Nanobody design against a CNA-B domain-containing protein

This site on a CNA-B domain-containing protein from Bacilli poses a mixed chemical problem. Its strands expose aliphatic and aromatic side chains, while the surrounding loops present glutamates and the start of the chain. A binder has to cover the greasy surface without stranding the polar groups around it. Computation supplies every structure here and every verdict on whether binding rises, falls or stays put; nothing is measured.

Target sequence: MNIPENANIKAQSKNGYEQISYKWKENGETIEARWHTRTLGAPEGQGNTFVVEKTIPGTADGQRCSQQILVGEDKWVSKNDWQKAITDRKNGVSTPEQDKMLTDGHWKE

Starting nanobody (VHH) sequence: QVQLVESGGGLVQAGGSLRLSCAASGRTFSILHMGWFRQAPGKEREFVAAIRRSDGSTYYADSVKGRFTISRDNAKNTVYLQMNSLKPEDTAVYYCAALANPSLGSSRLPRYYWGQGTQVTVSS

The predicted pose of the binder on its target:
């Protein structure tokens, strides 16, 4: 995946970490690559990572807008499953598949 | 690979100025933008400024707007950070950074490359 030269860039300080986002459109979908420092609750040694999200627009026939997280080459998981995995890890009840998803979706810099 | 070399750090009185330089070498054609981050003791590395390679657009953290100016010399693959009106809060190690796209046909994501850092100390 390449970030296009004209991607929108935004820098933000967050709760205990720094984030820079790169946002652009491909084929009517919005792609956001978020670079950030280690977040609270993230595994020790994770370091700085990218998380890549795409937003798929809703349709006129009632399909809702949806968001997905990149976890491999052409492999996407729903943002809902991603967020549940984060919550389950924080609560100590994540499955091995959820842990792998979170590891794969935090792309090391 | 991209290599980054910083220079220009040092000790300066509050209200003073410094100019940092960062020269890039290696696969410089793949660089999307270059910039500066800083890290004070006990804090996370924070964004300071960036300049886009393609059109020279600049981006600044709110804490440095109006005081710092990033500029470039594309012929030398070098960026500069002019730091004016320095405050003790600006004391940190300043890191040059470059975001670069992977090789064509690679499945990898873009990657940050970092310099070794240069110390800036602002005394009151």
């Amino acid at each position: 995946m390449n970030i296009p030269e004209n991607a929108n860039i935004k820098a933000q300080s967050k709760n205990g970490y720094e984030q820079i986002s790169y946002k652009w459109k491909e084929n009517g979908e919005t792609i956001e690559a978020r670079w950030h420092t280690r977040t609270l609750g993230a595994p020790e040694g994770q370091g700085n990572t990218f998380v890549v999200e795409k937003t798929i627009p809703g349709t006129a026939d009632g399909q809702r807008c949806s968001q997905q997280i990149l976890v491999g080459e052409d492999k996407w998981v729903s943002k809902n499953d991603w967020q549940k995995a984060i919550t389950d890890r924080k609560n100590g009840v994540s499955t091995p598949e959820q842990d792998k998803m979170l590891t794969d979706g935090h792309w090391k810099e | 690979q991209v290599q980054l070399v910083e220079s220009g750090g040092g000790l300066v009185q509050a209200g003073g100025s410094l100019r940092l330089s960062c020269a890039a070498s290696g696969r410089t054609f793949s660089i999307l933008h270059m910039g500066w981050f800083r890290q004070a003791p006990g804090k996370e590395r924070e964004f300071v400024a960036a300049i886009r390679r393609s059109d020279g657009s600049t981006y600044y953290a709110d804490s440095v707007k109006g005081r710092f100016t990033i500029s470039r010399d594309n012929a030398k693959n070098t960026v500069y950070l002019q730091m004016n009106s320095l405050k003790p809060e600006d004391t940190a190690v300043y890191y040059c950074a470059a975001l670069a796209n992977p090789s064509l046909g690679s499945s990898r994501l873009p990657r940050y490359y970092w310099g070794q850092g240069t110390q800036v100390t602002v005394s009151s």

Numbering is sequential along each chain, not by an antibody scheme. Each round makes substitutions in the best design so far, and they are carried forward only if the prediction improves.

Round 1. With L109→K in CDR3, predicted binding weakens sharply. The binder's leucine lies against the target's M1 and W107, whereas the lysine variant has no reliable bound arrangement. The likely cause is the cost of burying a charge between nonpolar side chains.

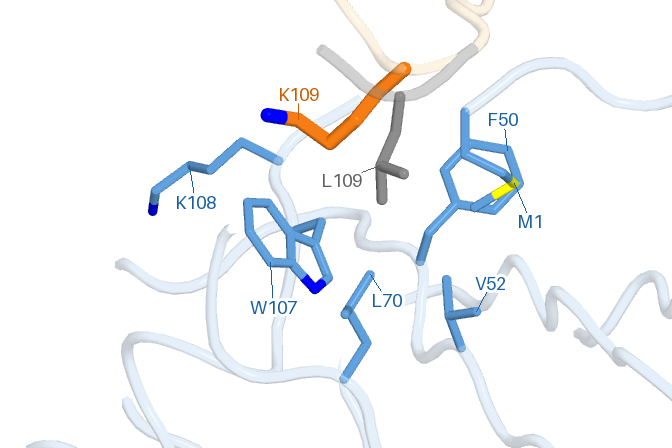
L109→K near the target's M1, F50, V52, L70 and W107, with the old side chain gray, the new one orange and target residues blue. Here and below, any dashes link polar atoms that lie close in one sampled model; some don't hold up in repeat predictions, and the text doesn't count them.

Round 2. After R53→G in CDR2, the binder is expected to bind about as before. Neither residue makes a lasting contact with the target, which probably explains why removing a long, charged side chain matters so little. R53 stays.

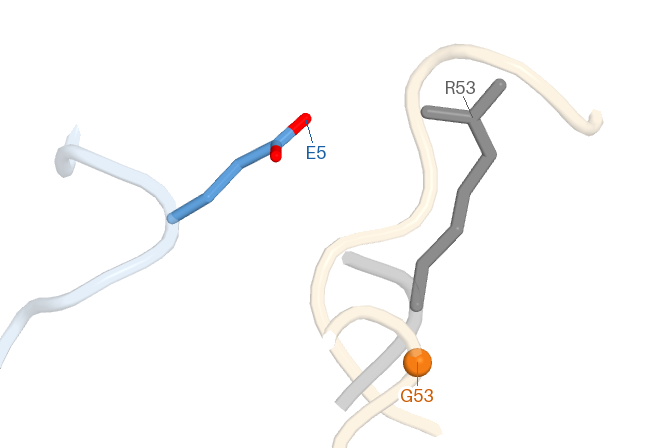
R53→G with the target's E5.

Round 3. Modelling places H33→F in CDR1 roughly level with the best design so far. The binder's histidine rests on the target's Y22 and hydrogen-bonds to it. Phenylalanine gives up the bond, keeps the packing and also reaches the target's I9, so the loss and the gain may cancel. H33 stays.

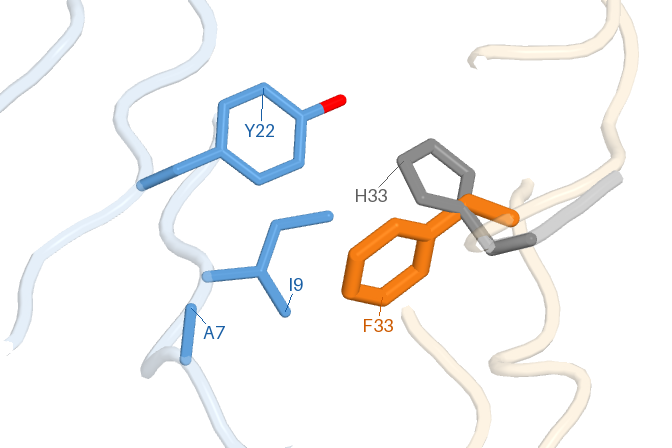
H33→F with the target's A7, I9 and Y22.

Round 4. S54→D with Y112→P: predicted binding deteriorates greatly. In the binder, S54 of CDR2 touches the target's E5, and Y112 of CDR3 lies against the target's W35 and F50 while hydrogen-bonding to Y22. The variant cannot be placed with confidence. Aspartate may repel the glutamate, and proline removes the ring and constrains the backbone, but their effects cannot be separated.

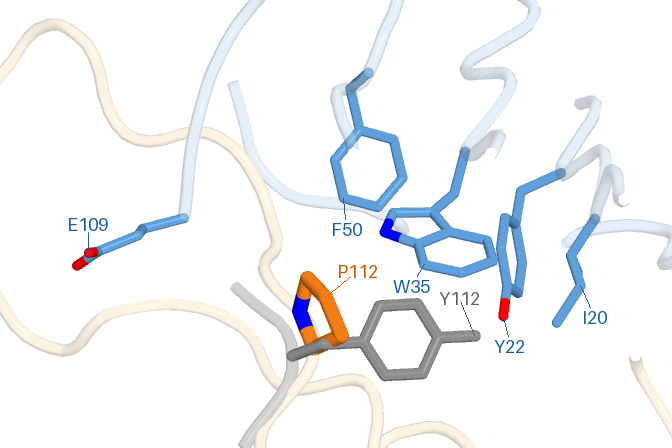
Y112→P with the target's I20, Y22, W35, F50 and E109.

Round 5. With Y59→R in CDR2, computed binding weakens. The binder's tyrosine sits against the target's I9, and with arginine the complex becomes uncertain. A flexible, charged side chain is probably a poorer cover for isoleucine than a flat ring.

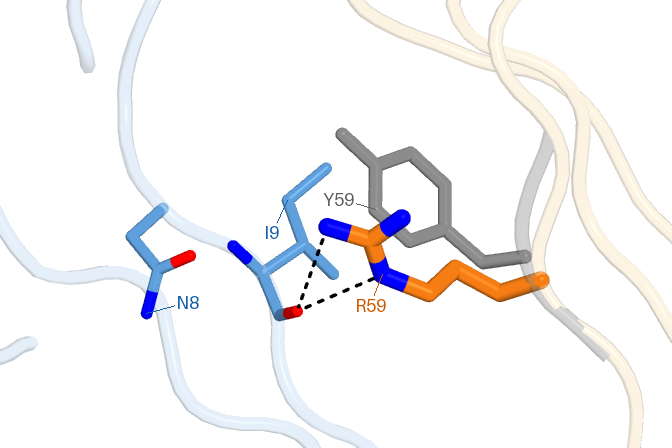
Y59→R with the target's N8 and I9.

Round 6. Carrying R53→F and R111→S, the binder is predicted to bind much less readily. Its R53 has no regular partner, while R111 in CDR3 lies against the target's E109; no dependable pose emerges for the variant. Losing a positive charge beside that glutamate is a plausible cause. However, tolerance of glycine at 53 does not establish tolerance of phenylalanine, so either substitution could be responsible.

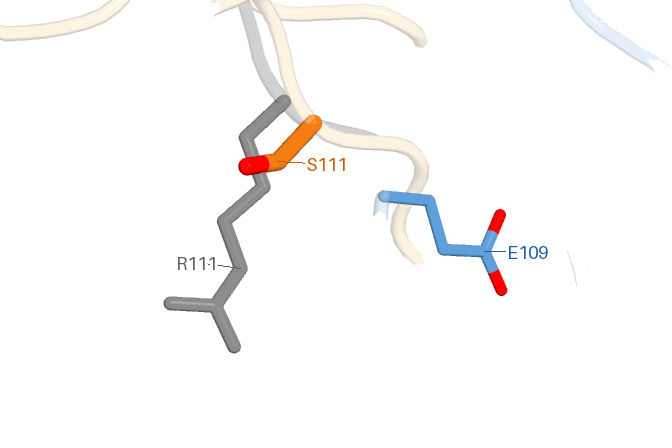
R111→S with the target's E109.

Round 7. The prediction for S107→A in CDR3 is about level with the best design so far. Both serine and alanine touch the target's E73, suggesting that the hydroxyl adds little. The binder keeps S107.

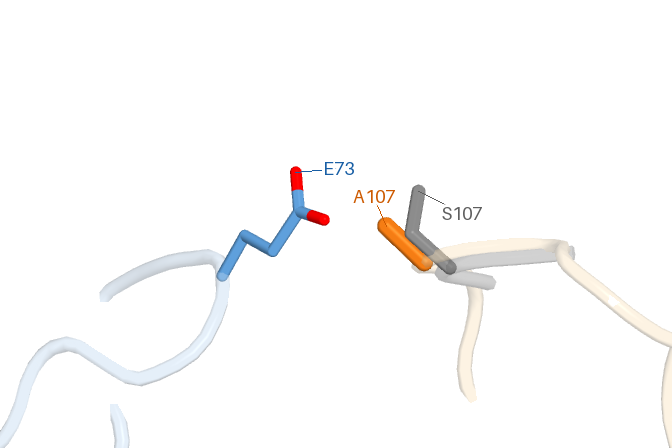
S107→A with the target's E73.

Round 8. P110→W in CDR3: modelled binding falls far below the best design so far. The binder's proline nestles against the target's I3, and the tryptophan variant finds no convincing pose. The indole may be too large for this spot, or the loop may need proline's rigidity.

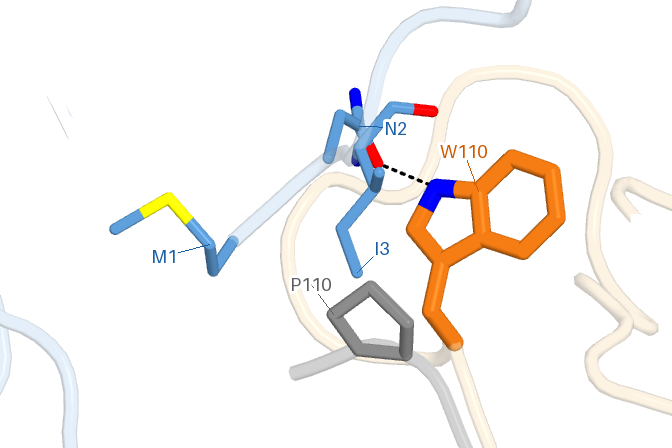
P110→W with the target's M1, N2 and I3.

Round 9. With N101→R and Y112→F, both in CDR3, predicted binding weakens severely. The binder's N101 touches the target's N2 and hydrogen-bonds to the backbone of I3, a short-range fit that arginine may not reproduce. Phenylalanine at 112 keeps the ring but lacks the hydroxyl to bond with the target's Y22. The variant's pose is unresolved, and neither substitution can be singled out.

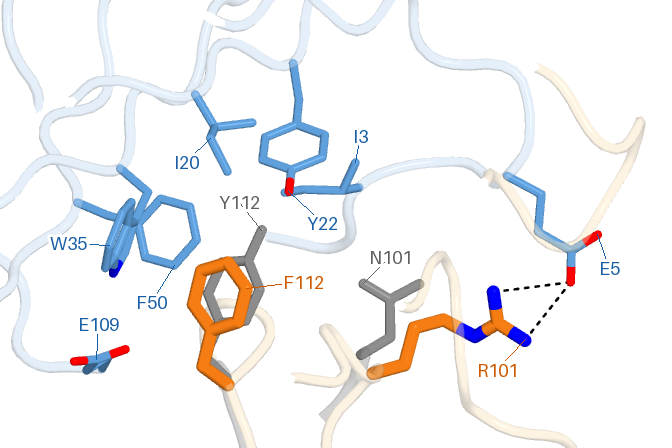
Y112→F and N101→R with the target's I3, E5, I20, Y22, W35, F50 and E109.

Round 10. Given L109→F, the binder is expected to bind more readily. Phenylalanine keeps leucine's contacts with the target's M1 and W107 and extends to F50 and V52. The larger nonpolar side chain appears to fill this hydrophobic patch better in the current pose. This becomes the best design so far.

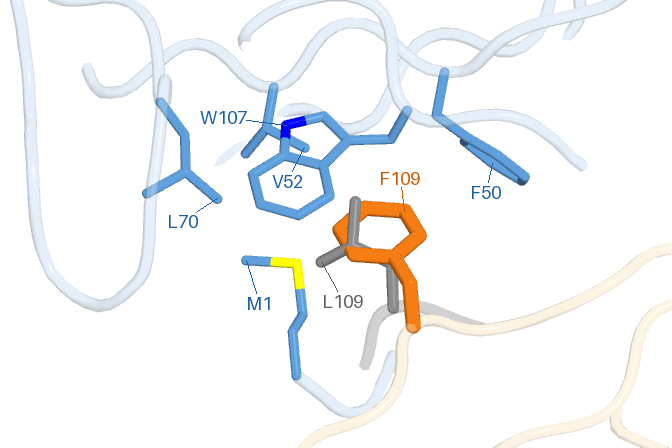
L109→F with the target's M1, F50, V52, L70 and W107.

Round 11. Modelling puts Y112→L below the best design so far. The binder's tyrosine now contacts the target's W35, F50 and E109 and hydrogen-bonds to Y22. Leucine retains only W35, probably because it has neither the ring's reach nor a polar tip. Y112 stays.

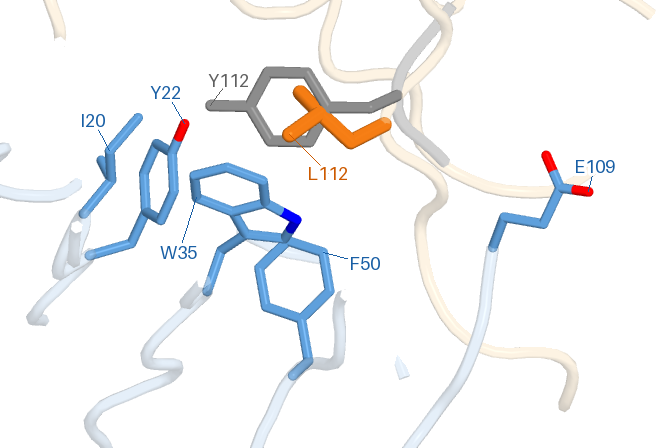
Y112→L with the target's I20, Y22, W35, F50 and E109.

Round 12. N101→R with L104→D, both in CDR3: predicted binding deteriorates greatly. The variant has no trustworthy pose. The binder's L104 has no consistent target contact, whereas N101 holds the target's N2 and the backbone of I3. Suspicion falls on the arginine, shared with round 9, but it is not tested alone, and aspartate could itself disturb the loop.

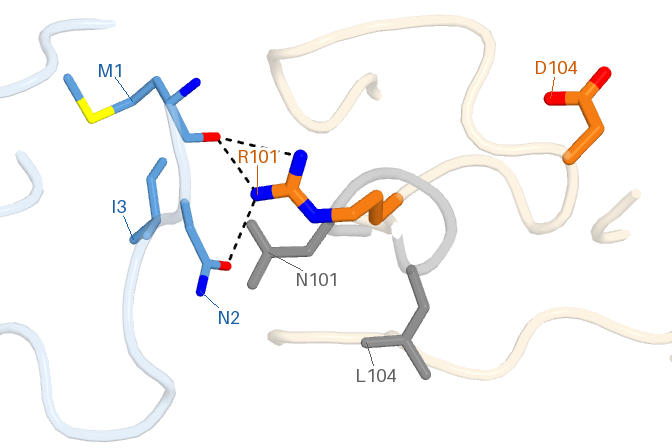
N101→R and L104→D with the target's M1, N2 and I3.

Round 13. With R52→F in CDR2 and R108→Y in CDR3, predicted binding improves. The binder's R52 touches the target's N6 and hydrogen-bonds to the backbone of A7; phenylalanine instead lies across I9, A11, I20 and Y22, a largely nonpolar strand surface. At binder position 108, tyrosine preserves the backbone-to-backbone hydrogen bond with the target's M1, adds packing against M1, E73 and W107, and bonds to the backbone of D74.

The pose also shifts. The binder's H33 gains the target's I20, its framework E44 forms a salt bridge with the target's R38, and its Y59 moves from I9 to A11. The binder's L32 and F47 lose the target's E5 and A11, respectively. Both new rings plausibly help by burying more surface, though the credit cannot be divided. The pair is carried forward.

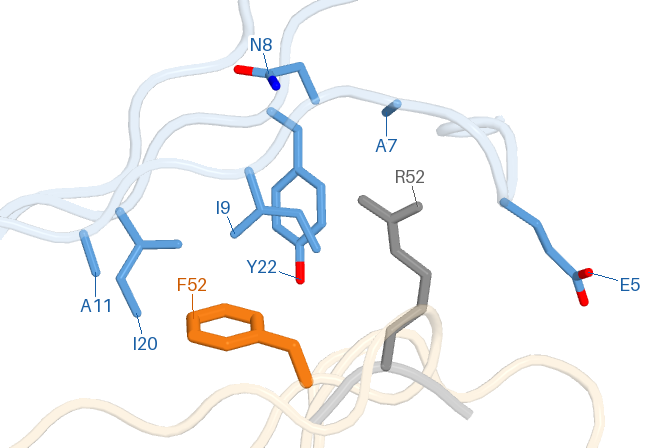
R52→F with the target's E5, A7, N8, I9, A11, I20 and Y22.

Round 14. After P102→Y in CDR3, the binder is predicted to bind far less readily. Proline only grazes the target's M1 and N2, and tyrosine finds no stable partner. Elsewhere, the binder's L99 trades the target's F50 for Y22, and its Y108 loses packing against M1 and W107. These indirect changes suggest that the proline shapes the loop, so P102 stays.

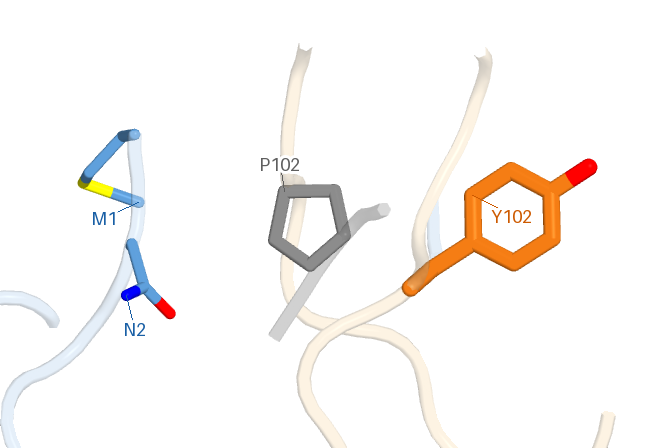
P102→Y with the target's M1 and N2.

Round 15. The prediction for F109→L, which restores the starting residue, lies above the best design so far. Leucine keeps the target's M1, V52 and W107 and exchanges F50 for L70, while the binder's Y108 stops packing against M1. These contacts alone do not explain the gain. Since round 10 favors the opposite swap, the shifted pose and new neighbor from round 13 may have changed which shape fits. Leucine is carried forward.

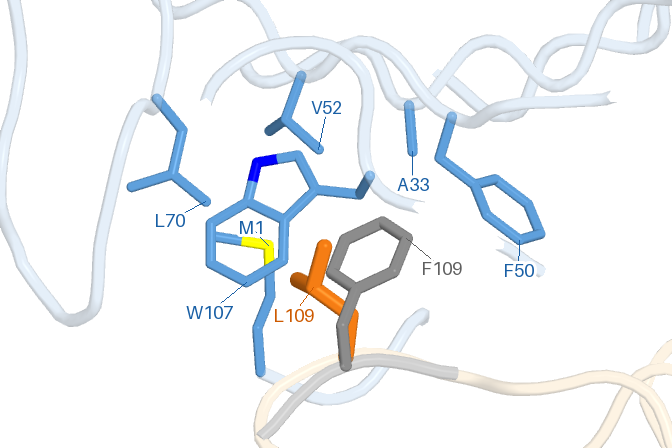
F109→L with the target's M1, A33, F50, V52, L70 and W107.

Round 16. Y112→I: computed binding drops far below the best design so far. Isoleucine still touches the target's W35 and F50 but loses E109. The binder's H33 gains the target's I9 but loses I20 and its hydrogen bond to Y22, while the binder's F52 cedes the target's A11 to its F47. The binder's E46 also comes close to the like-charged E18 of the target. Y112 has no hydrogen bond to Y22 in this pose, so its ring's shape and reach may be what keep the interface seated. The substitution is dropped.

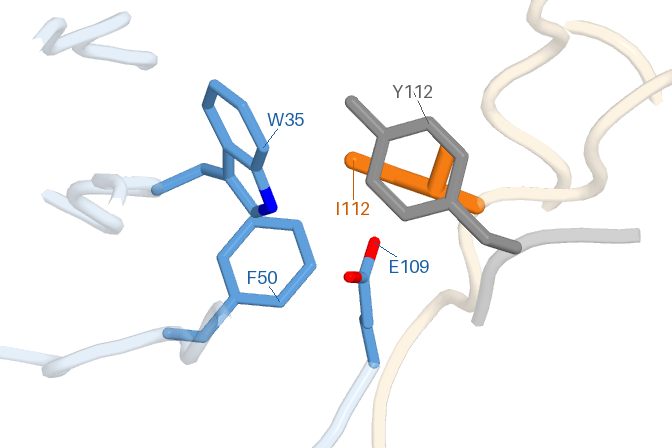
Y112→I with the target's W35, F50 and E109.

The overall best design comes from round 15 and differs from the start only by R52→F and R108→Y. Its predicted binding is far better than the start's, and its interface is modelled with confidence.

Final sequence: QVQLVESGGGLVQAGGSLRLSCAASGRTFSILHMGWFRQAPGKEREFVAAIFRSDGSTYYADSVKGRFTISRDNAKNTVYLQMNSLKPEDTAVYYCAALANPSLGSSYLPRYYWGQGTQVTVSS

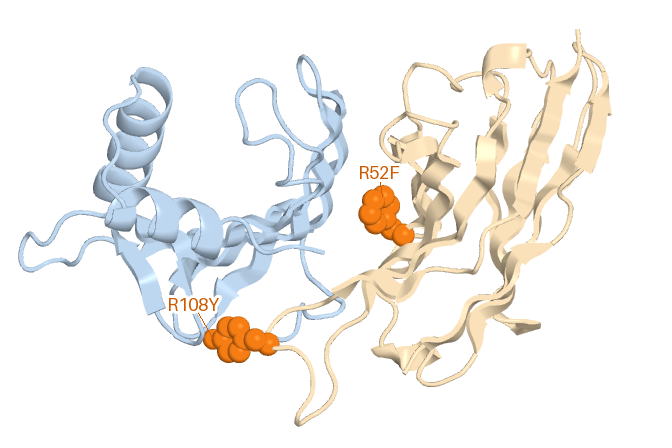
The final complex, with the target pale blue, the binder pale orange and side chains that differ from the start shown as orange spheres.

The predictions favor a binder that covers the target's nonpolar surface with well-fitted, uncharged side chains. Binder F52 spans the target's I9, A11, I20 and Y22, and binder Y108 joins packing on E73 and W107 to hydrogen bonds with the backbone of M1 and D74; the evidence supports these two as a pair. Position 109 needs a hydrophobic side chain against the target's M1, V52 and W107, with leucine preferred in the final pose. Position 112 favors tyrosine against the target's W35, F50 and E109.

Around this core, the modelled interface uses the binder's framework F37 and F47 on the target's W35, Y59 on A11 and Q12, H33 on Y22, N101 on the backbone of I3, and E44 opposite R38. Binder positions 33, 53 and 107 tolerate phenylalanine, glycine and alanine, respectively, at least in the starting pose. The predictions argue against lysine at binder position 109, arginine at 59, leucine or isoleucine at 112, and bulky aromatics in place of P102 or P110. Arginine at 101 is also suspect, though it is only seen alongside other substitutions.